The target was glutamate mutase sigma subunit 2.

Target sequence: MRTVILGVIGSDAHVVGITILERAFEAAGFNVVNLGVQSSQSEFIDAADEHDAEAILVSSLYGHAEQDCQGFQQQINEAGLDVTTYIGGNLAVGQDSFEETRETFKALGFDRVFNSETDPEEAIEALKADLGHRSREEASSEKVQLGS

Starting binder sequence: SREERRRLRREAIKLFFKIDDPAAPFLEELRRLSKRARGRRRRRLDRLKRLFEEMLKAAINALLDFFERQ

Predicted structure:
Amino acid sequence: MRTVILGVIGSDAHVVGITILERAFEAAGFNVVNLGVQSSQSEFIDAADEHDAEAILVSSLYGHAEQDCQGFQQQINEAGLDVTTYIGGNLAVGQDSFEETRETFKALGFDRVFNSETDPEEAIEALKADLGHRSREEASSEKVQLGS
Amino acid sequence: SREERRRLRREAIKLFFKIDDPAAPFLEELRRLSKRARGRRRRRLDRLKRLFEEMLKAAINALLDFFERQ
Repeated sequence: MRTVILGVIGSDAHVVGITILERAFEAAGFNVVNLGVQSSQSEFIDAADEHDAEAILVSSLYGHAEQDCQGFQQQINEAGLDVTTYIGGNLAVGQDSFEETRETFKALGFDRVFNSETDPEEAIEALKADLGHRSREEASSEKVQLGS
Repeated sequence: SREERRRLRREAIKLFFKIDDPAAPFLEELRRLSKRARGRRRRRLDRLKRLFEEMLKAAINALLDFFERQ
């Protein structure tokens, strides 16, 4: 069973969205570890390590996500985690467009960026595709090693 | 009808999102108060914050359970 870590990063305390997201991912067959609100980078990383998670799903509705996520990908790498990372919510600050916002969070290292109006099913299908692609890459790497 | 139930469910969820608007600042204020507090007062504030968060989670889950049983 594929495990995902879900939570709201920083000081943000918006509970309803992550609760709905948790139920949607569970219904799609994922094992969801929901950290709740006001979670630190280290709490996400520790949970991902403890549960052998395949993905980290970050929510933020408060507009502080860029600051809260500074250095997050480096910390994930230093912890030795190979995880898919998503972020969603109300991420834009000021008059930034969604594309400017998406570029910002992609540059921070997130694999995918969603807005607050994204249906959970879109994120679920994206994750299934991303995890399926990783499985094919692992099989190819294994095949090359056996052939050498 | 099934379509009416789905529309009603979506509208009910939208109303719950409106609860987040005042609830999140309340939880944030509890966090700020907790960070300034020490010892027993801090632990009480942290417990209150967790209780309120769990109450919100329970409410949305009960709503979703209700519609799943229709």

All structures and all effects of swaps described here were inferred from computer predictions, not measured.

## Design 1: Lys57 to Arg

Lys57, on the binder's second helix, only grazed the target's Val15, Thr19, Glu22 and Asn34. Swapping it for Arg was predicted to strengthen binding, and this design became the parent sequence, the basis for further swaps. The arginine lay against target Val15 and Asn34 and formed a salt bridge with Glu22. That charge pairing probably accounted for the gain.

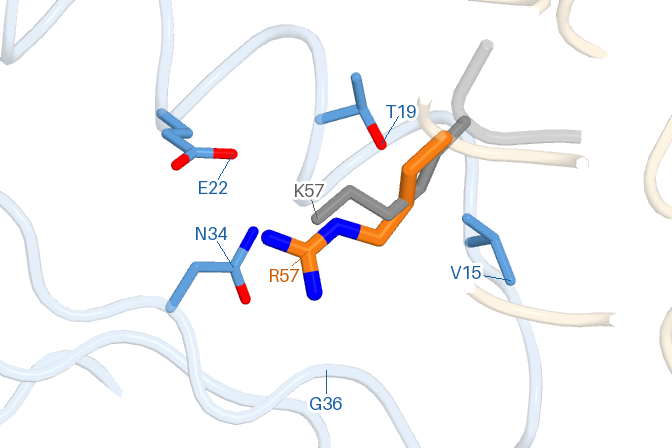
Binder Lys57 (gray) to Arg (orange), with target Val15, Thr19, Glu22 and Asn34 in blue. Throughout, dashed lines are the polar contacts of just the one model drawn; some don't hold up in repeat predictions, and the text doesn't count them.

## Design 2: Ala24 to Gly

In the binder's first helix, Ala24 rested against the target's loop residues Ala13 and His14. With Gly in its place, the design ranked worse and was set aside. Glycine made only faint contact with target Ala13 and Tyr62. Removing the methyl group likely left a small space unfilled, and glycine may also have loosened the helix.

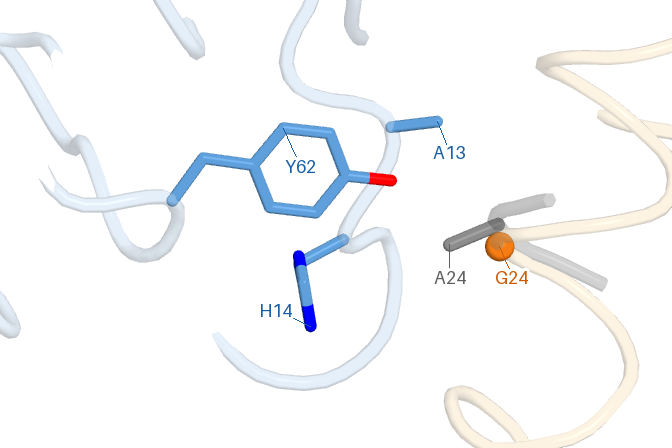
Ala24 to Gly, beside target Ala13, His14 and Tyr62.

## Design 3: Glu28 to Asp

Binder Glu28, in the first helix, leaned on target Tyr62 and hydrogen-bonded to it, but lay near the like charge of target Asp12. Shortening it to Asp brought a predicted loss, so the parent sequence stood. Aspartate kept both interactions with Tyr62 and added a hydrogen bond to target Gln38. These contacts did not explain the loss, though aspartate's poorer fit to helices may have contributed.

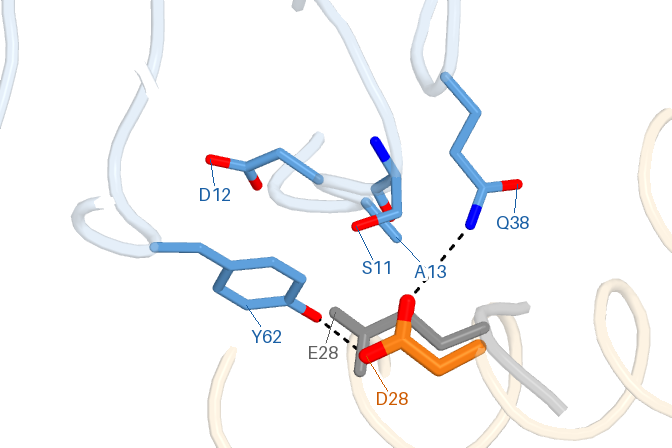
Glu28 to Asp, with target Asp12, Gln38 and Tyr62.

## Design 4: Leu27 to Tyr

Leu27 of the binder's first helix touched target Ala13 and shared a backbone hydrogen bond with target Gln38. The swap to Tyr was predicted to diminish binding sharply and was dropped. The binder could no longer be placed reliably on the target, leaving no new contacts to interpret. The ring was possibly too bulky for the space leucine had occupied.

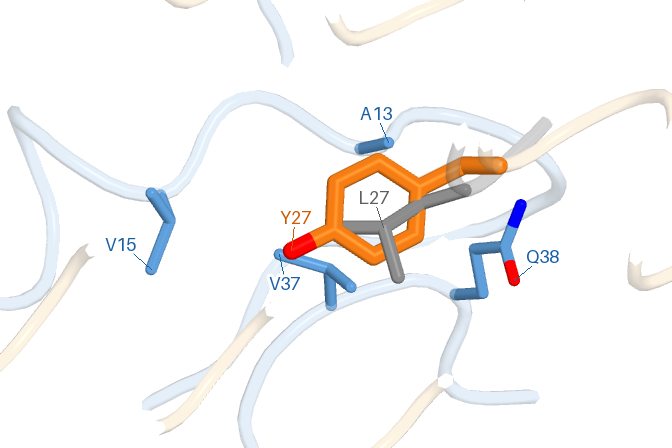
Leu27 to Tyr, near target Ala13, Val15, Val37 and Gln38.

## Design 5: Lys49 to Tyr, Leu56 to Arg, Ile60 to Ala

Three swaps were combined on the binder's second helix. Lys49, hydrogen-bonded to target Gln38, became Tyr; Leu56, against target Val15, became Arg; and Ile60, against target Val16 and Thr19, became Ala. The design ranked far worse, and none was kept. No dependable arrangement of the complex emerged. Putting a charge against a valine while removing nonpolar bulk nearby was a plausible cause, but no single swap could be blamed.

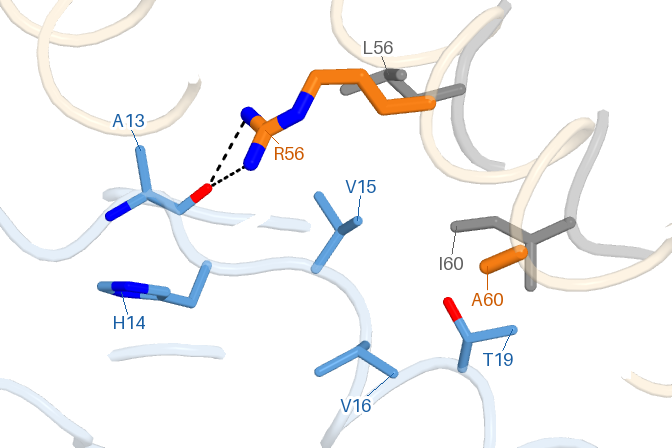
Leu56 to Arg and Ile60 to Ala, with target Val15, Val16 and Thr19.

## Design 6: Ile60 to Thr

Binder Ile60, which contacted target Val16 and Thr19, was next swapped alone for Thr. Predicted binding was essentially unchanged, and the parent sequence kept Ile. Threonine held on to Thr19 but not Val16. Among other shifts, binder Asp20 gained a hydrogen bond to the backbone of target Gly17, while binder Glu53 lost its bond to that of target Val37. Gains and losses may have balanced.

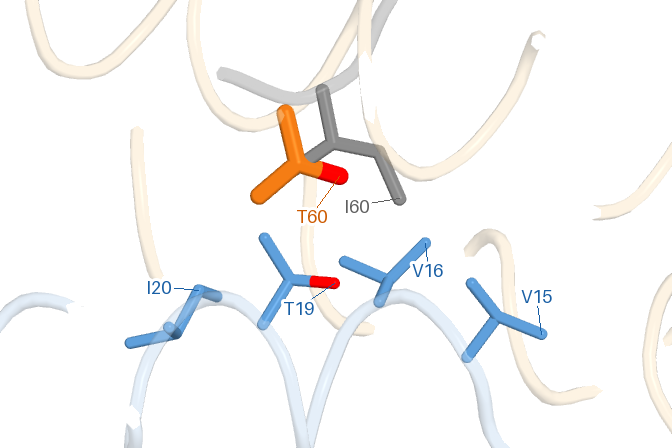
Ile60 to Thr, facing target Val15, Val16, Thr19 and Ile20.

## Design 7: Ile13 to Thr, Glu53 to Ala, Arg57 to Ile

In the binder's first helix, Ile13, which skimmed target Ile20, became Thr. In the second, Ala replaced Glu53, which touched target Gly36 and Val37 and bonded to the latter's backbone, and Ile replaced Arg57, the partner of target Glu22. Together the swaps were predicted to weaken binding and were discarded. Thr13 settled against target Ile20, but Ala53 had no lasting contact and Ile57 retained only target Val15. The lost polar interactions were a likely cost, although the swaps' effects could not be separated.

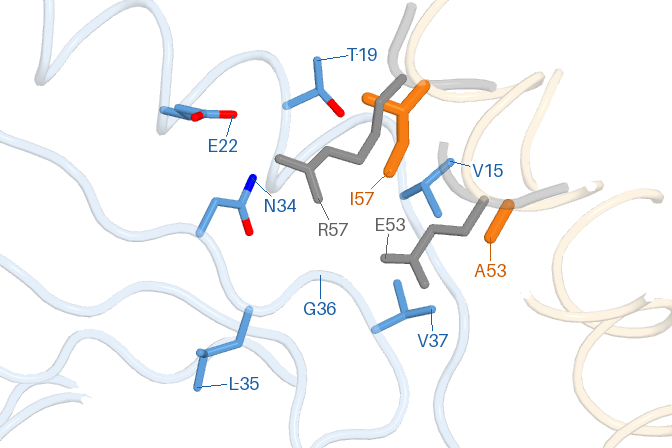
Arg57 to Ile and Glu53 to Ala, with target Val15, Glu22, Asn34, Gly36 and Val37.

## Design 8: Glu28 to Met

Binder Glu28, still bonded to target Tyr62 and close to target Asp12, was swapped for Met. The result was a predicted gain, and Met28 entered the parent sequence. Methionine lay against Tyr62 with neither the hydrogen bond nor the charge repulsion. Taken with the Asp result, this suggested that a long, uncharged side chain suited the site better than an acid, even one that made hydrogen bonds.

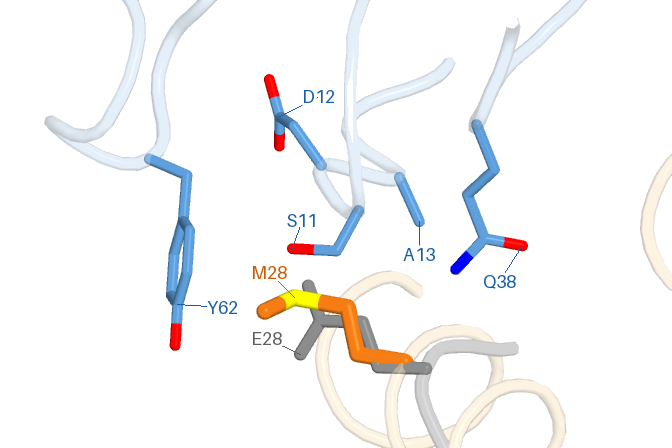
Glu28 to Met, near target Ser11, Asp12 and Tyr62.

## Design 9: Ala24 to Gln

Binder Ala24, tucked against target Ala13 and His14, was swapped for Gln. A large predicted loss followed, and Ala stayed. Glutamine touched both residues and even hydrogen-bonded to the backbone of Ala13, while binder Arg57 lost contact with target Val15. The contacts alone did not account for so large a loss. Perhaps the longer side chain kept the helix from seating closely against the target's loop.

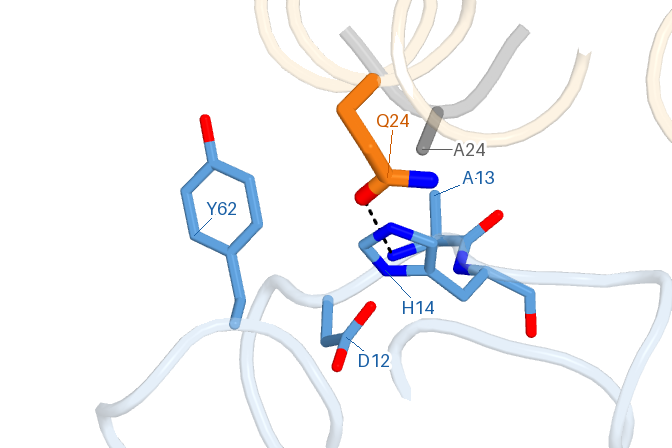
Ala24 to Gln, beside target Asp12, Ala13, His14 and Tyr62.

## Design 10: Phe16 to Leu

Phe16, in the binder's first helix, made only glancing contact with target Val16. The design with Leu there ranked better and became the parent sequence. Leucine's contact was just as light, but binder Arg57 regained target Asn34, and binder Asn61 added a backbone hydrogen bond with target Arg23. The benefit may have been indirect, arising from a small adjustment in how the helices sat.

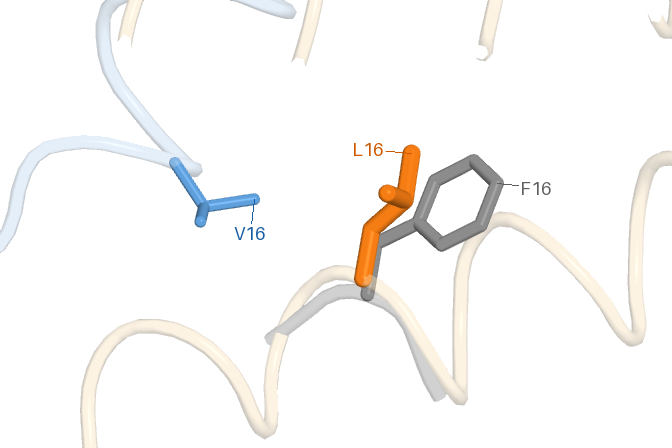
Binder Phe16 to Leu, next to target Val16.

## Design 11: Lys18 to Glu, Leu27 to Ile, Ile60 to Thr

Binder Lys18, a first-helix residue with no regular target partner, became Glu. Alongside it, Leu27, which met target Ala13 and Gln38, became Ile, and Ile60, which met target Val16 and Thr19, became Thr. The combination was predicted to boost binding, and all three swaps were carried forward.

Ile27 kept only target Ala13, and Thr60 only target Thr19. Binder Leu16, Asp20 and Met28 drew against target Val16, Val15 and Ser11, respectively, while some other contacts lapsed. The interface seemed to have resettled as a whole. Thr60 had been neutral in an earlier parent sequence, but no individual swap could be credited here.

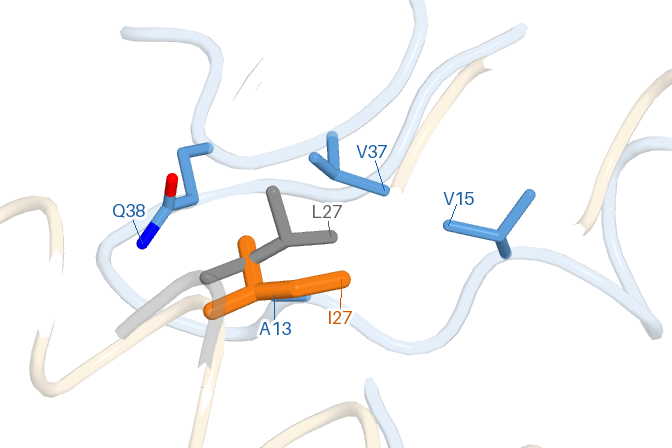
Leu27 to Ile, with target Ala13, Val15, Val37 and Gln38.

## Design 12: Ala24 to Trp, Ile27 to Phe, Asn61 to Glu

Binder Ala24 and Ile27, both touching target Ala13, became Trp and Phe, while second-helix Asn61, hydrogen-bonded to target Arg23, became Glu. This design ranked far below the parent sequence and went no further. Trp24 contacted target Ala13, His14 and Tyr62, and Phe27 stayed on Ala13. Glu61 kept only the backbone bond with Arg23 and sat near the negative charge of target Glu22. Crowding at the loop, charge repulsion or both could have been responsible.

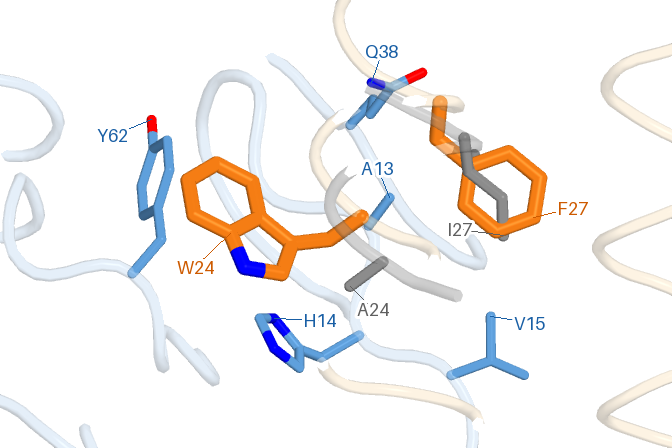
Ala24 to Trp and Ile27 to Phe, near target Ala13, His14 and Tyr62.

## Design 13: Arg31 to Asp

Arg31, on the binder's first helix, lay against target Gln38. Reversing its charge with Asp left the ranking about level, and Arg was retained. Aspartate still touched Gln38, although binder Lys49 lost its hydrogen bond to that residue. Neither the positive charge nor that bond appeared essential.

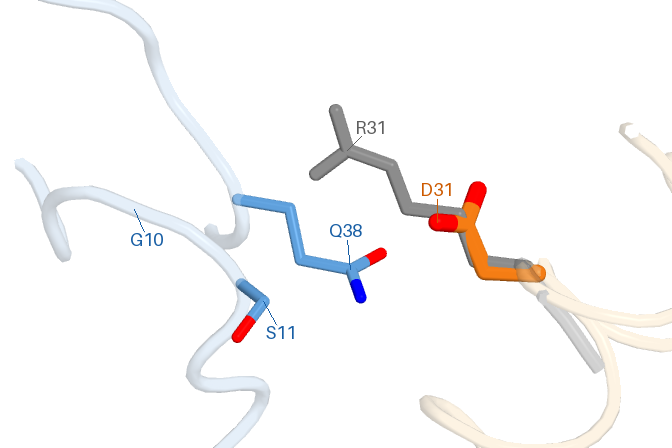
Arg31 to Asp, with target Gly10, Ser11 and Gln38.

## Design 14: Arg5 to Leu

Arg5, early in the binder's first helix, had no sustained contact with the target. Swapping it for Leu gave neither a predicted gain nor a loss, so the parent sequence remained. Leucine also stayed clear of the target, and binder Asn61 lost its backbone bond with target Arg23 at no evident cost. Position 5 was probably too remote to matter.

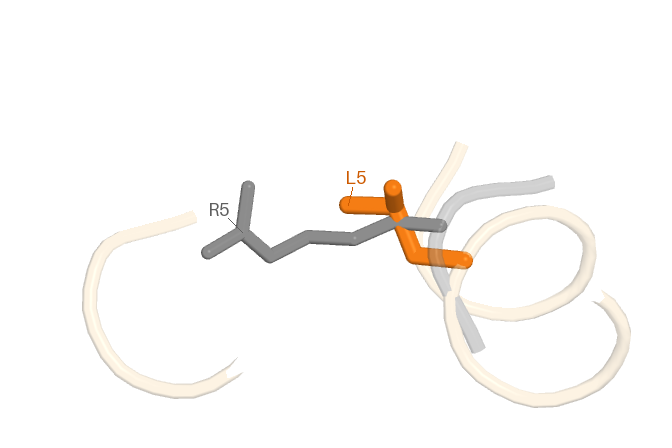
Arg5 to Leu, with no target residue near enough to show.

## Design 15: Arg69 to Ala

Arg69, in the loop at the binder's end, likewise lacked a target partner. With Ala there, the design ranked much as before and was not adopted. Alanine formed no persistent contact either, though binder Asp21 picked up a hydrogen bond to target His14. This position, too, seemed to lie outside the working interface.

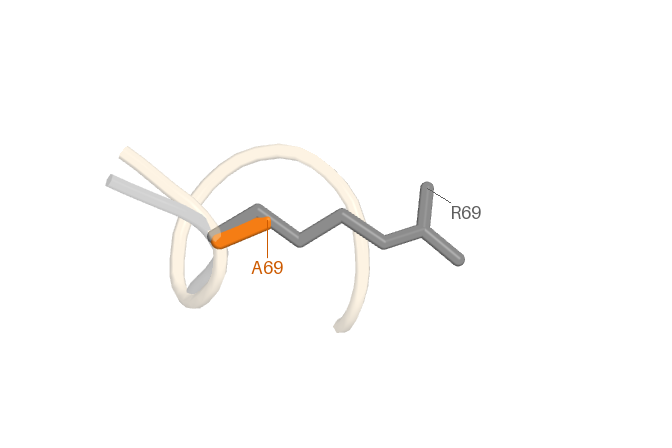
Arg69 to Ala, with no target residue within drawing distance.

## Design 16: Leu16 to Trp, Lys49 to Gln, Asn61 to Ser

Binder Leu16, now resting on target Val16, became Trp. Binder Lys49 and Asn61, hydrogen-bonded to target Gln38 and Arg23 respectively, became Gln and Ser. The set was predicted to weaken binding greatly and was rejected. Trp16 and Gln49 preserved their predecessors' contacts, whereas Ser61 kept only the backbone bond. Binder Phe17 came away from target Val16, and binder Leu64 from target Ile20. Disturbed nonpolar packing may have caused the loss, but it could not be assigned to one swap.

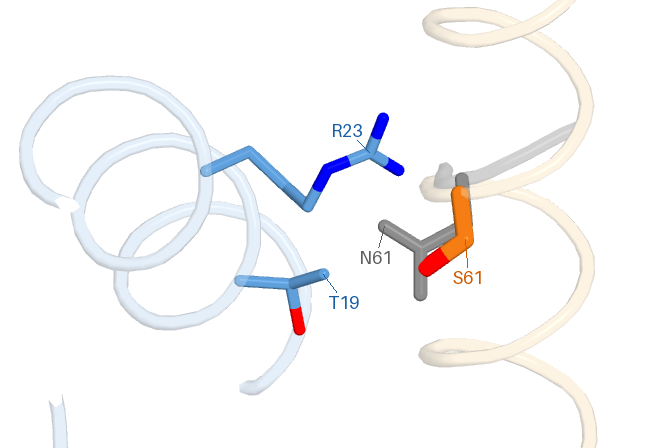
Asn61 to Ser, beside target Thr19 and Arg23.

## Design 17: Leu64 to Lys

Leu64, on the binder's second helix, nestled against target Ile20 and Arg23. Its swap to Lys produced a predicted loss, and Leu was kept. Lysine still touched Arg23 but no longer Ile20. The likely cost was giving up a hydrophobic contact while placing a positive charge beside an arginine.

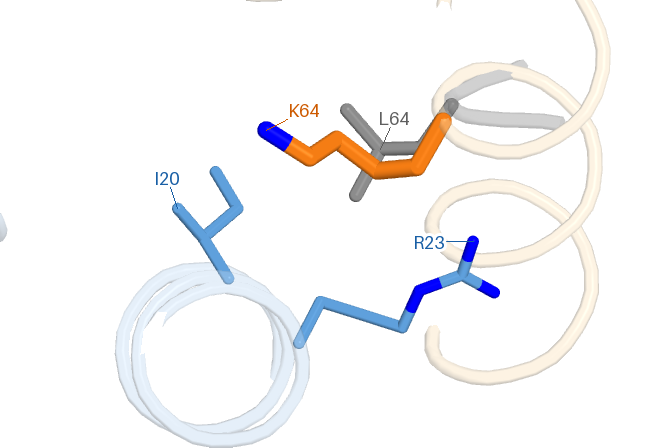
Leu64 to Lys, facing target Ile20 and Arg23.

## Design 18: Arg57 to Lys

Binder Arg57, whose remaining interaction was the salt bridge with target Glu22, was returned to Lys. Predicted binding held steady, and Arg stayed in the parent sequence. Unlike the lysine of the starting binder, this one formed the salt bridge. The earlier benefit therefore seemed to come from pairing with Glu22, which either base could manage in this setting.

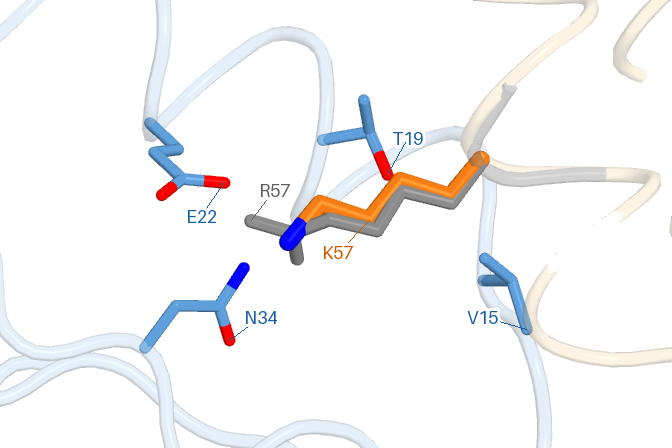
Arg57 to Lys, with target Val15, Thr19, Glu22 and Asn34.

## Design 19: Asn61 to Gln

Binder Asn61, hydrogen-bonded to target Arg23, was lengthened to Gln. The design ranked on a par with the parent sequence and did not replace it. Glutamine lost the hydrogen bonds and merely brushed target Thr19 and Arg23. Those bonds apparently added little, so their loss alone was unlikely to explain designs 12 and 16.

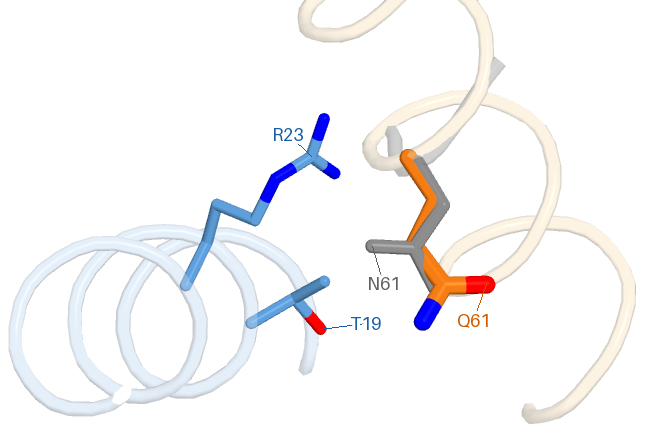
Asn61 to Gln, near target Thr19 and Arg23.

## What the predictions favored

Design 11 was the best overall and ranked far better than the start, with a confidently predicted interface. It carried Phe16 to Leu, Lys18 to Glu, Leu27 to Ile, Glu28 to Met, Lys57 to Arg and Ile60 to Thr.

Final binder sequence: SREERRRLRREAIKLLFEIDDPAAPFIMELRRLSKRARGRRRRRLDRLKRLFEEMLRAATNALLDFFERQ

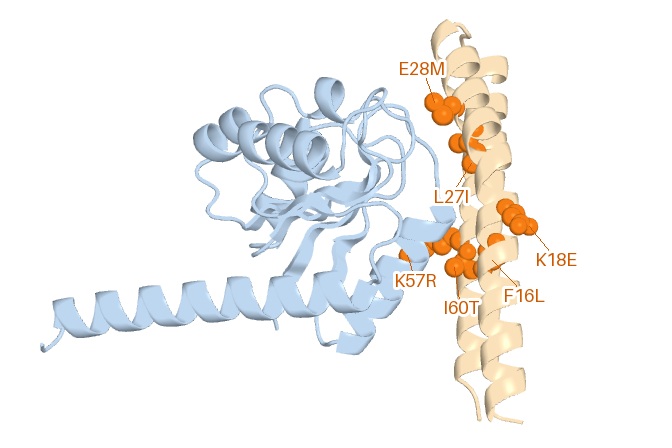
The final complex, with the target in pale blue, the binder in pale orange and side chains that differ from the start as orange spheres.

The predictions favored a largely nonpolar surface over the target helix bearing Val15, Val16, Thr19 and Ile20. Binder Leu16, Phe17, Leu56, Thr60 and Leu64 supplied it, with Leu preferred to Phe at 16 and either Ile or Thr accepted at 60. Polar partners surrounded this patch. Binder Asp20 hydrogen-bonded to the backbone of target Val15 and Val16, a basic residue at 57 paired with target Glu22, and binder Asp65 and Glu68 formed salt bridges with target Arg23. Phe17 and those three binder acids were never swapped, so their roles rested on modelled contacts alone.

Against the target's loops, fit appeared to count for more than added hydrogen bonds. The favored binder had Ala at 24 beside target Ala13 and His14, an aliphatic Leu or Ile at 27, and uncharged Met at 28 against target Tyr62. Binder positions 5, 31 and 69 tolerated the swaps tried, and 61 accepted Gln.

Single swaps argued against Gly or Gln at binder position 24, Tyr at 27, an acid at 28 and Lys at 64. With less certainty, combined swaps also disfavored aromatic bulk at 16, 24 and 27, a charge at 56, an acid near target Glu22, and removing the polar side chains at 53 and 57 together.